# Minibinder design against a Bacteroides periplasmic heavy metal sensor

The target is a periplasmic heavy metal sensor from an unclassified Bacteroides, possibly a single domain of it. The site is largely helical and mixes hydrophobic, polar and charged side chains.

Target sequence: MKTYLLTFLFVLAGCWFTPSIAQAQSKKNESISKEAFRKKQKDFIIREAGLTPKEANFFFPLYFELQDKKKLLTDDADAKRKKAMEQDLHERQYESAVNQILNAHVSLEKLEREYVEKYRKQLSNKKIFRIMIAEINFRKELIKSTRQ

Starting binder, 93 residues: DELRRLLIKLLRFLLRILAVEIIRTGSEEAQYEFYYVLQLMKDLADSDDDDVSEIIEEILDAARAVGDEADDDDDDLEEAERRRDRVKRERRR

Structure prediction before any mutation:
């Protein structure tokens, strides 16, 4: 039983096989499956934050653009981290790896702030705050769905 | 049908790991991976035995793609061993 769990984790765990799961899906249905997920995310946020159609049409292209950029940053940082973990590096190379992790965190936060400024062009801070709360609630609802 | 139940249990365990990742990072990618695994588990729970075989093949193909990606570009094992030897001089691989 422990052996099956460890083997399953190694094969299907997000930290080792996330790129492989994405590759297997990219053949036909990844775009559709990701699109279905984003539709659920979008519909939830519209309802929870009370977005008008005009507000949603402005917000979501920017929102998903931000998510795509965050994914590129985290994928690059994760790849560099994994490579450093699989090698016995010199001290200077470890210094670089540490800095890359920290710089990735800073970049993600800067990117978030940049997009909030873009949202402010047509959305009030009250609306942006409600969107942020809706994001939190969506994650909670997603996790709760395993209780079915 | 024992394989189906085992796989569902393993997918539920993976879902718990992904839930921790969602809480820790809040990333859309972790949420998407959670959603995808949840859909696989639901499909597996609802499918006939023939459909179960297709789902298992999809999971195995994903695992095989990881292995093939590591070996895909190379003609022989000698090149892979030279790469591991270079990595071992610095650490591993």
């Amino acid at each position: 039983m422990k052996t099956y769990l460890l083997t399953f984790l190694f094969v299907l765990a997000g930290c080792w096989f996330t790129p492989s799961i994405a590759q297997a899906q990219s053949k036909k249905n990844e775009s559709i499956s990701k699109e279905a997920f984003r539709k659920k995310q979008k519909d939830f946020i519209i309802r929870e934050a009370g977005l008008t159609p005009k507000e949603a049409n402005f917000f979501f292209p920017l929102y998903f653009e931000l998510q795509d950029k965050k994914k590129l940053l985290t994928d690059d940082a994760d790849a560099k981290r994994k490579k450093a973990m699989e090698q016995d590096l010199h001290e200077r190379q470890y210094e670089s790896a540490v800095n890359q992790i920290l710089n990735a965190h800073v970049s993600l936060e800067k990117l978030e702030r940049e997009y909030v400024e873009k949202y402010r062009k047509q959305l009030s801070n009250k609306k942006i705050f409600r969107i942020m709360i809706a994001e939190i609630n969506f994650r909670k609802e997603l996790i709760k769905s395993t209780r079915q | 049908d024992e394989l189906r139940r085992l796989l569902i249990k393993l997918l539920r365990f993976l879902l718990r790991i992904l839930a921790v990742e969602i809480i820790r990072t809040g990333s859309e990618e972790a949420q998407y991976e959670f959603y995808y695994v949840l859909q696989l588990m639901k499909d597996l729970a609802d499918s006939d035995d023939d459909d179960v075989s297709e789902i298992i093949e999809e999971i195995l193909d994903a695992a095989r793609a990881v292995g093939d990606e590591a070996d895909d570009d190379d003609d022989d094992l000698e090149e892979a061993e030279r790469r591991r030897d270079r990595v071992k001089r610095e650490r591993r691989r």

All structures and binding effects here are computed, not measured. Initially, binder helix 2 lies against target Ser33, Lys34, Phe37 and Lys40, and shares the stretch from target Arg139 to Thr146 with helix 1. Edits always refer to binder residues. Each candidate is made from and compared with the parent, the best design so far.

1. Predicted binding after Lys42Trp + Ile59Phe + Glu69Tyr is weaker. In helix 3, Ile59 rests against target Leu12, a contact that Phe59 loses as the binder shifts. Neither Trp42 in helix 2 nor Tyr69 in a loop finds a lasting partner, so the aromatic bulk adds no packing.

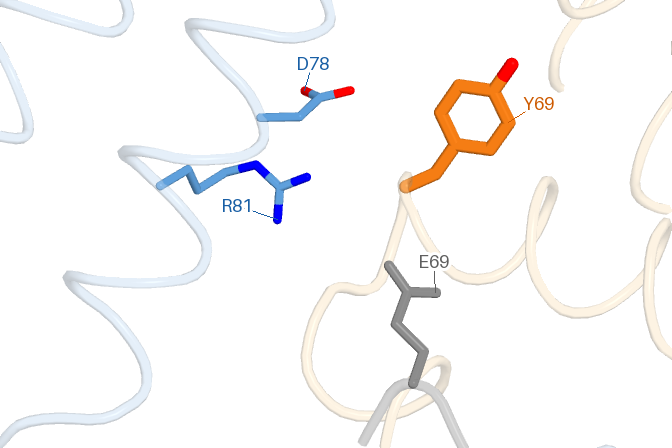
Glu69Tyr near target Asp78 and Arg81, with the old binder overlaid on the new pose; old side chains are gray, new ones orange and target residues blue. These views use one predicted model apiece and draw its polar contacts as dashes; a bond that most other predictions lack is treated as absent in the text.

2. The Leu15Asp variant's predicted affinity for the target falls sharply. Leu15 in helix 1 lies against target Thr146, whereas the variant has no reliable placement. A charge on this hydrophobic face probably disrupts the interface or the binder's own core.

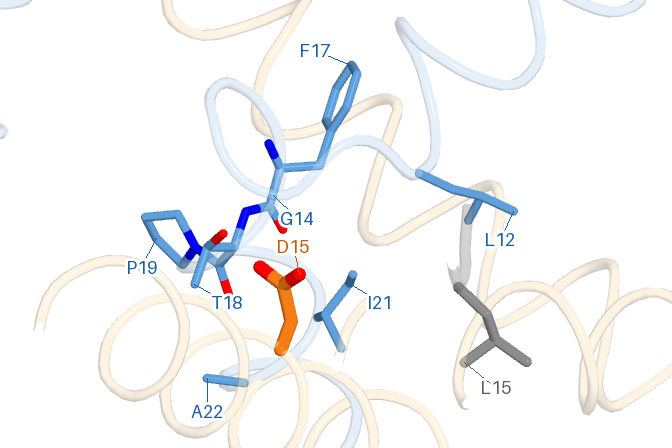
Leu15Asp overlaid on the earlier design's pose, with target Leu12, Phe17, Thr18 and neighbors.

3. For Gly26Phe + Tyr36His + Val66Phe, the binding outlook is likely very negative. In the parent, loop residue Gly26 grazes target Arg139, Tyr36 grazes target Ser33, and Val66 has no regular partner. The variant cannot be placed confidently. Losing a flexible glycine may strain the turn into helix 2, but no edit is isolated.

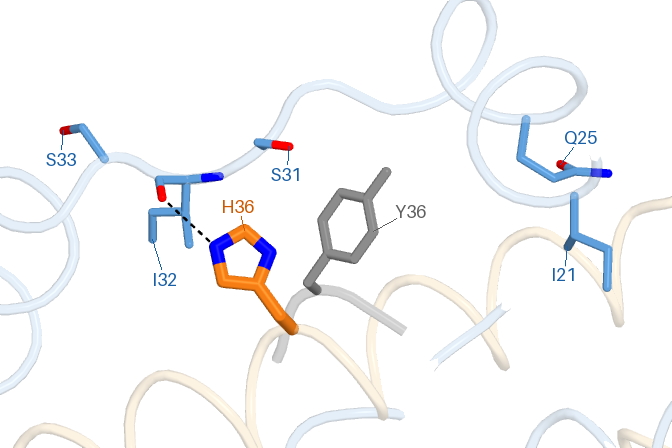
Tyr36His with target Ile21, Gln25, Ser31, Ile32 and Ser33.

4. The computed binding call for Leu14Val + Glu28Asp + Ala62Phe is essentially no change. In a different binding arrangement, the shorter Asp28 in helix 2 keeps target Gln67, loses Phe37 and trades a salt bridge with Arg38 for one with Lys70. Binder Phe62 reaches target Phe10, while position 14 stays disengaged. Gains and losses may cancel.

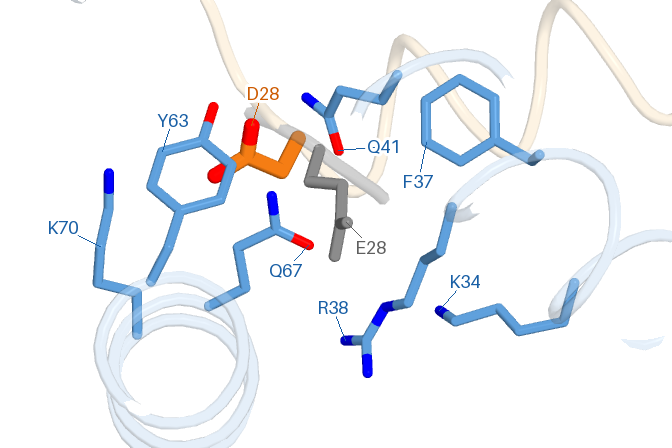
Glu28Asp with target Phe37, Arg38, Gln67, Lys70 and neighbors.

5. The Leu10Gln + Tyr35Asn + Ala62Leu variant is predicted to engage the target far less strongly than the parent. Binder Leu10 originally meets target Leu5, and Tyr35 lies against target Phe37 and Lys40; Ala62 has no partner. The variant has no dependable placement, plausibly because two packing residues become polar amides.

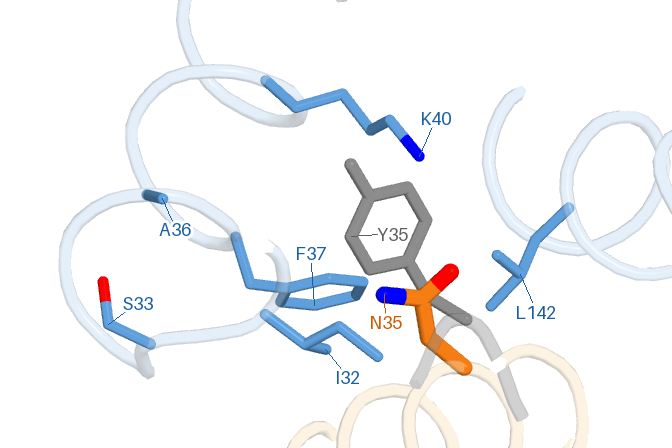
Tyr35Asn with target Ala36, Phe37, Lys40 and neighbors.

6. In the Tyr32Phe + Ile56Tyr + Asp61Ala variant, the binder's modelled hold on the target is about unchanged. Phe32 in helix 2 keeps target Ser33, Lys34 and Phe37 and adds Glu30, suggesting that the hydroxyl is dispensable. The two helix 3 positions make no lasting contact before or after.

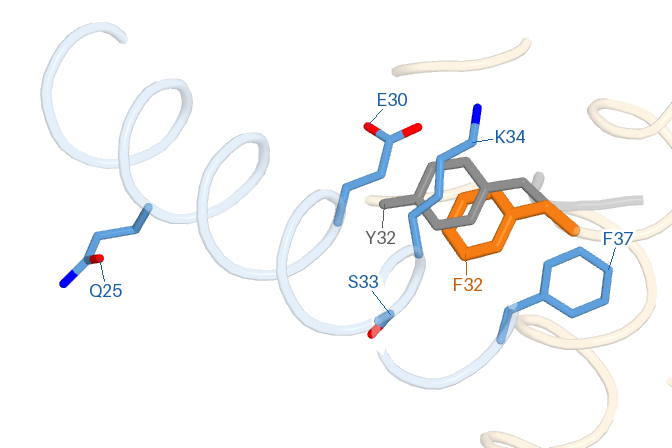
Tyr32Phe with target Gln25, Glu30, Ser33, Lys34 and Phe37.

7. Predicted binding after Glu90Ala + Arg93Gln is about the same. Both positions sit at the binder's C-terminal end and stay clear of the target, which probably explains why their charges matter little.

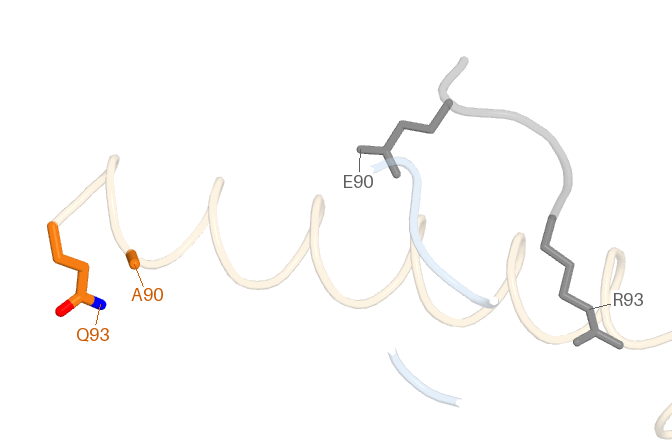
Glu90Ala + Arg93Gln, with the old binder overlaid on the new pose and no target residue close enough to draw.

8. The Leu11Val + Leu15Phe + Tyr35Arg variant's computed affinity decreases. In helix 1, Val11 only brushes target Leu12, and Phe15 loses target Thr146. Arg35 keeps target Phe37 but exchanges Lys40 for Leu142, perhaps because like charges repel. The shifted binder gains contacts from Ala63 to target Thr146 and from Asp68 to target Arg147, apparently too little to compensate.

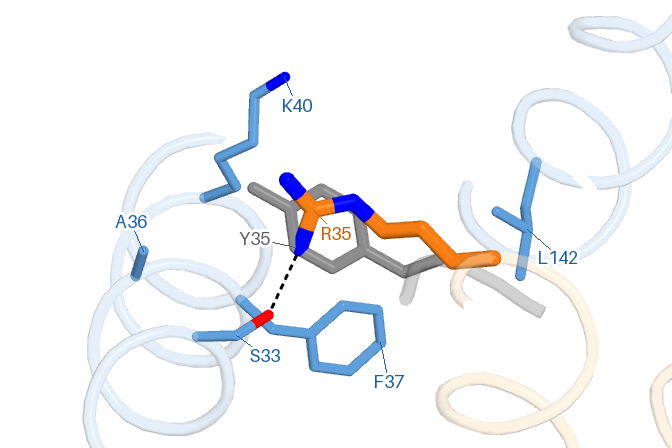
Tyr35Arg with target Ser33, Ala36, Phe37, Lys40 and Leu142.

9. For Glu90Ala + Arg91Ala, the binding outlook is likely neutral. Neither helix 4 position engages the target, whether charged or trimmed to alanine.

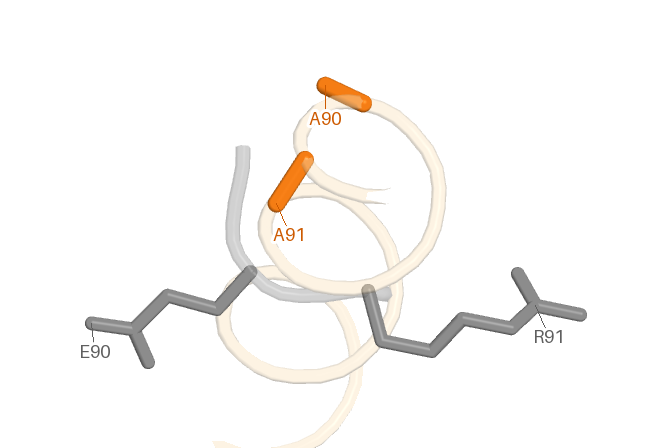
Glu90Ala + Arg91Ala, with the old binder overlaid on the new pose and no target residue within drawing range.

10. The predicted binding call for Leu7Met + Glu28Tyr + Ile59Val is a loss. Tyr28 touches target Phe37, Gln41 and Gln67 but cannot keep the salt bridge to Arg38. Binder Met7 and Val59 lose target Phe8 and Leu12, respectively. Any of these losses could contribute.

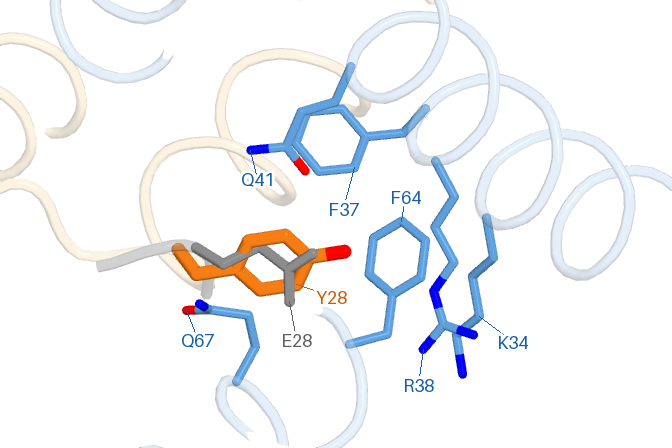
Glu28Tyr with target Phe37, Arg38, Gln41, Gln67 and neighbors.

11. The Glu28Asn + Glu57Pro variant is predicted to engage the target more strongly than the parent, and replaces it. Asn28 gives up target Arg38 and Phe37, keeps Gln67 and hydrogen-bonds to Gln41, a natural pairing of amides. Pro57 has no steady partner but may reshape helix 3. The binder settles differently, and neither edit can be credited alone.

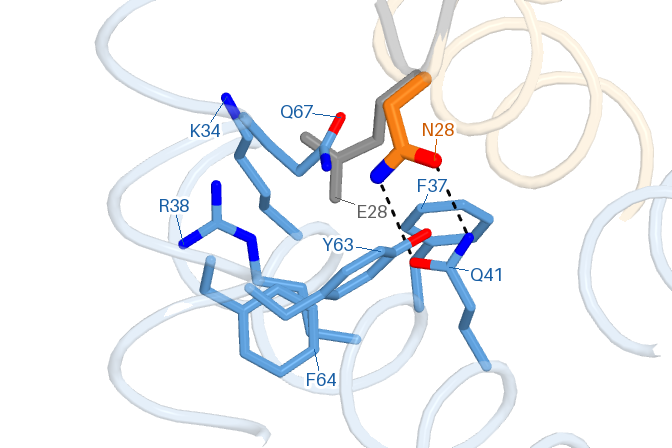
Glu28Asn with target Phe37, Arg38, Gln41, Gln67 and neighbors.

12. In the Tyr35Phe + Gly67Pro variant, the computed hold on the target is roughly unchanged. Phe35 meets target Ala36, Phe37 and Lys40 just as tyrosine does in the parent, so the ring seems sufficient. Loop residue Pro67 grazes target Lys2. Helix 1 gains contacts near the target's N-terminus, while binder Asp72 loses its salt bridge to target Arg81.

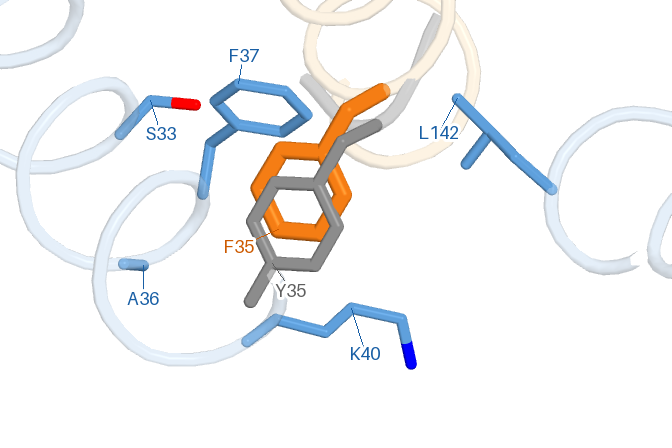
Tyr35Phe with target Ser33, Ala36, Phe37, Lys40 and Leu142.

13. Predicted binding after Tyr35Arg + Leu60Pro is much weaker. The ring against target Ala36, Phe37 and Lys40 is removed, and proline replaces a leucine that only brushes target Ala13. No trustworthy complex emerges. A charge beside target Lys40 and a break in helix 3 are both plausible causes.

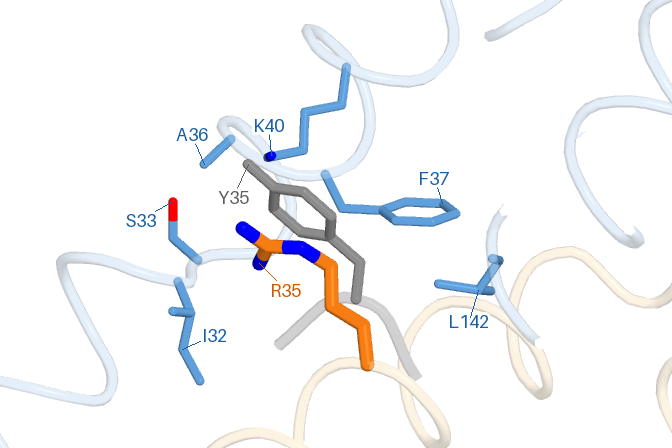
Tyr35Arg with target Ile32, Ser33, Ala36, Phe37, Lys40 and Leu142.

14. The Ile22Ala variant's modelled affinity decreases. Ile22 in helix 1 fits against target Arg139 and Ile143, which alanine scarcely reaches. New contacts from binder Tyr35 to target Leu142 and from Tyr36 to target Glu30 do not make up the difference. This lone edit suggests that the patch needs hydrophobic bulk.

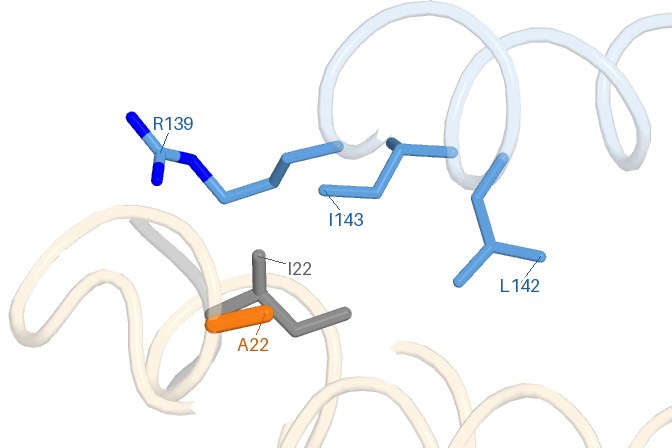
Ile22Ala with target Arg139, Leu142 and Ile143.

15. For Tyr32Phe + Phe34Leu + Glu69Pro, the binding outlook is likely positive, and the candidate becomes the parent. Phe32 keeps its packing but loses a hydrogen bond to the target Glu30 backbone. Leu34 retains target Leu142 and Thr146 and releases Ile143. Pro69 newly touches target Asp78, as does binder Tyr36 with target Glu30, while the Asp72 bridge to target Arg81 disappears. These mixed changes do not pinpoint the cause.

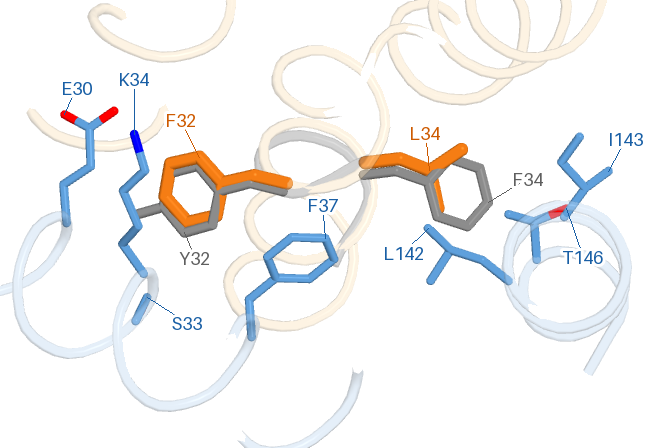
Tyr32Phe + Phe34Leu with target Glu30, Phe37, Leu142, Ile143, Thr146 and neighbors.

16. The computed binding call for Glu58Asp is a gain, and the edit is carried forward. In helix 3, Glu58 touches target Ser26 and Asn29 but hydrogen-bonds only to Asn29. Asp58 bonds to both. With the charge unchanged, the shorter, less flexible side chain probably positions its carboxylate better.

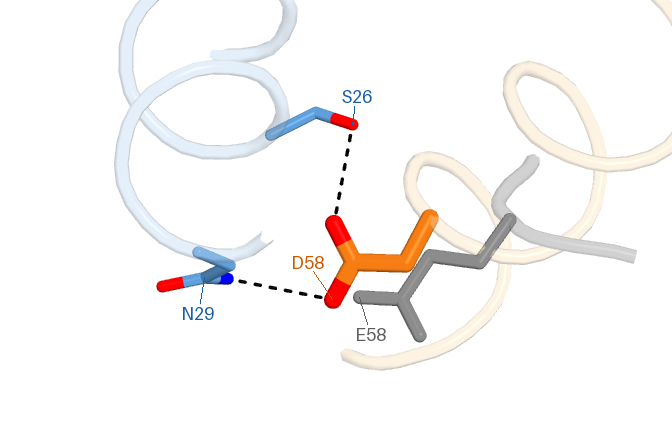
Glu58Asp with target Ser26 and Asn29.

17. The Asn28Lys variant is predicted to engage the target far less strongly than the parent. Lys28 keeps target Gln67, reaches Tyr63 and forms a salt bridge with Glu135. However, it loses the hydrogen bond to target Gln41 and brings a positive charge close to Lys70. These costs appear to outweigh the new bridge.

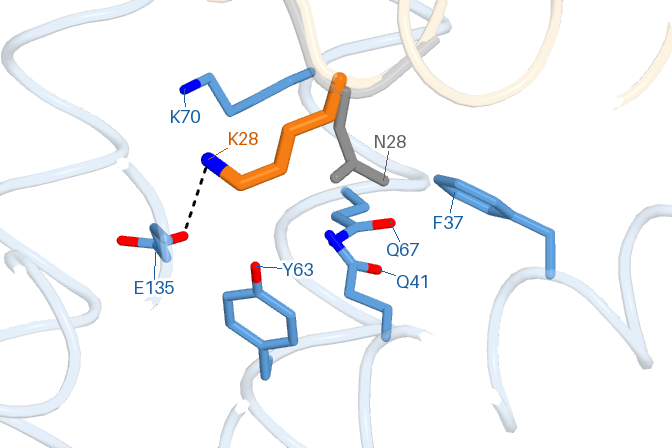
Asn28Lys with target Gln41, Tyr63, Gln67, Lys70, Glu135 and Phe37.

18. In the Glu33Leu + Asp61Thr variant, the predicted hold on the target is stronger, and both edits are kept. Leu33 in helix 2 brushes target Glu30, while Thr61 preserves aspartate's hydrogen bond to target Ser26. The binder's Pro57 backbone now also bonds to that serine. Removing two negative charges near target Glu30 may help, though the edits are not separated.

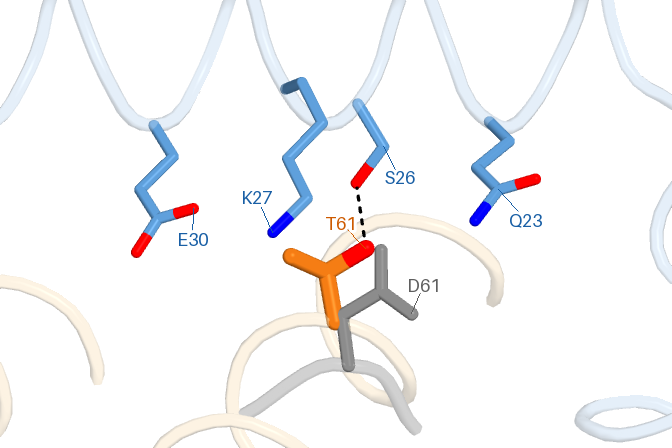
Asp61Thr with target Gln23, Ser26, Lys27 and Glu30.

## Best design

Candidate 18 is the best overall, with a confidently modelled interface and far better predicted binding than the start. It carries Glu28Asn + Tyr32Phe + Glu33Leu + Phe34Leu + Glu57Pro + Glu58Asp + Asp61Thr + Glu69Pro.

Final sequence: DELRRLLIKLLRFLLRILAVEIIRTGSNEAQFLLYYVLQLMKDLADSDDDDVSEIIPDILTAARAVGDPADDDDDDLEEAERRRDRVKRERRR

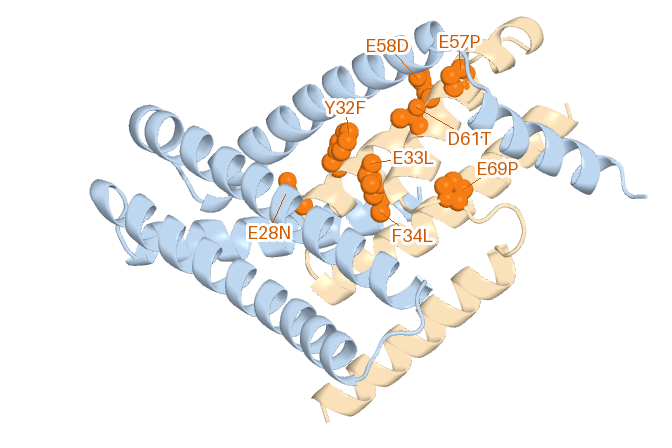
The final complex, with the target pale blue, the binder pale orange and side chains that differ from the start as orange spheres.

## What the target wants

The predictions favor hydrophobic packing framed by short polar side chains. Binder Ile22 and Ile23 cover target Ile143, Leu34 meets target Leu142 and Thr146, and Leu6 and Leu10 meet target Phe8. Aromatic rings at binder 32 and 35 flank target Phe37 alongside Gln31, and neither seems to need a hydroxyl.

Among polar contacts, the models favor Asp58 facing target Ser26 and Asn29, supported by Thr61 and the Pro57 backbone. A small amide at binder 28 suits target Gln41. Binder Glu29 and Asp68 form salt bridges with target Lys34 and Lys82, respectively.

Single edits argue against aspartate at binder 15, alanine at 22 and lysine at 28. Combined edits suggest, less firmly, avoiding arginine or asparagine at 35. Changes at the binder's C-terminal end make little predicted difference.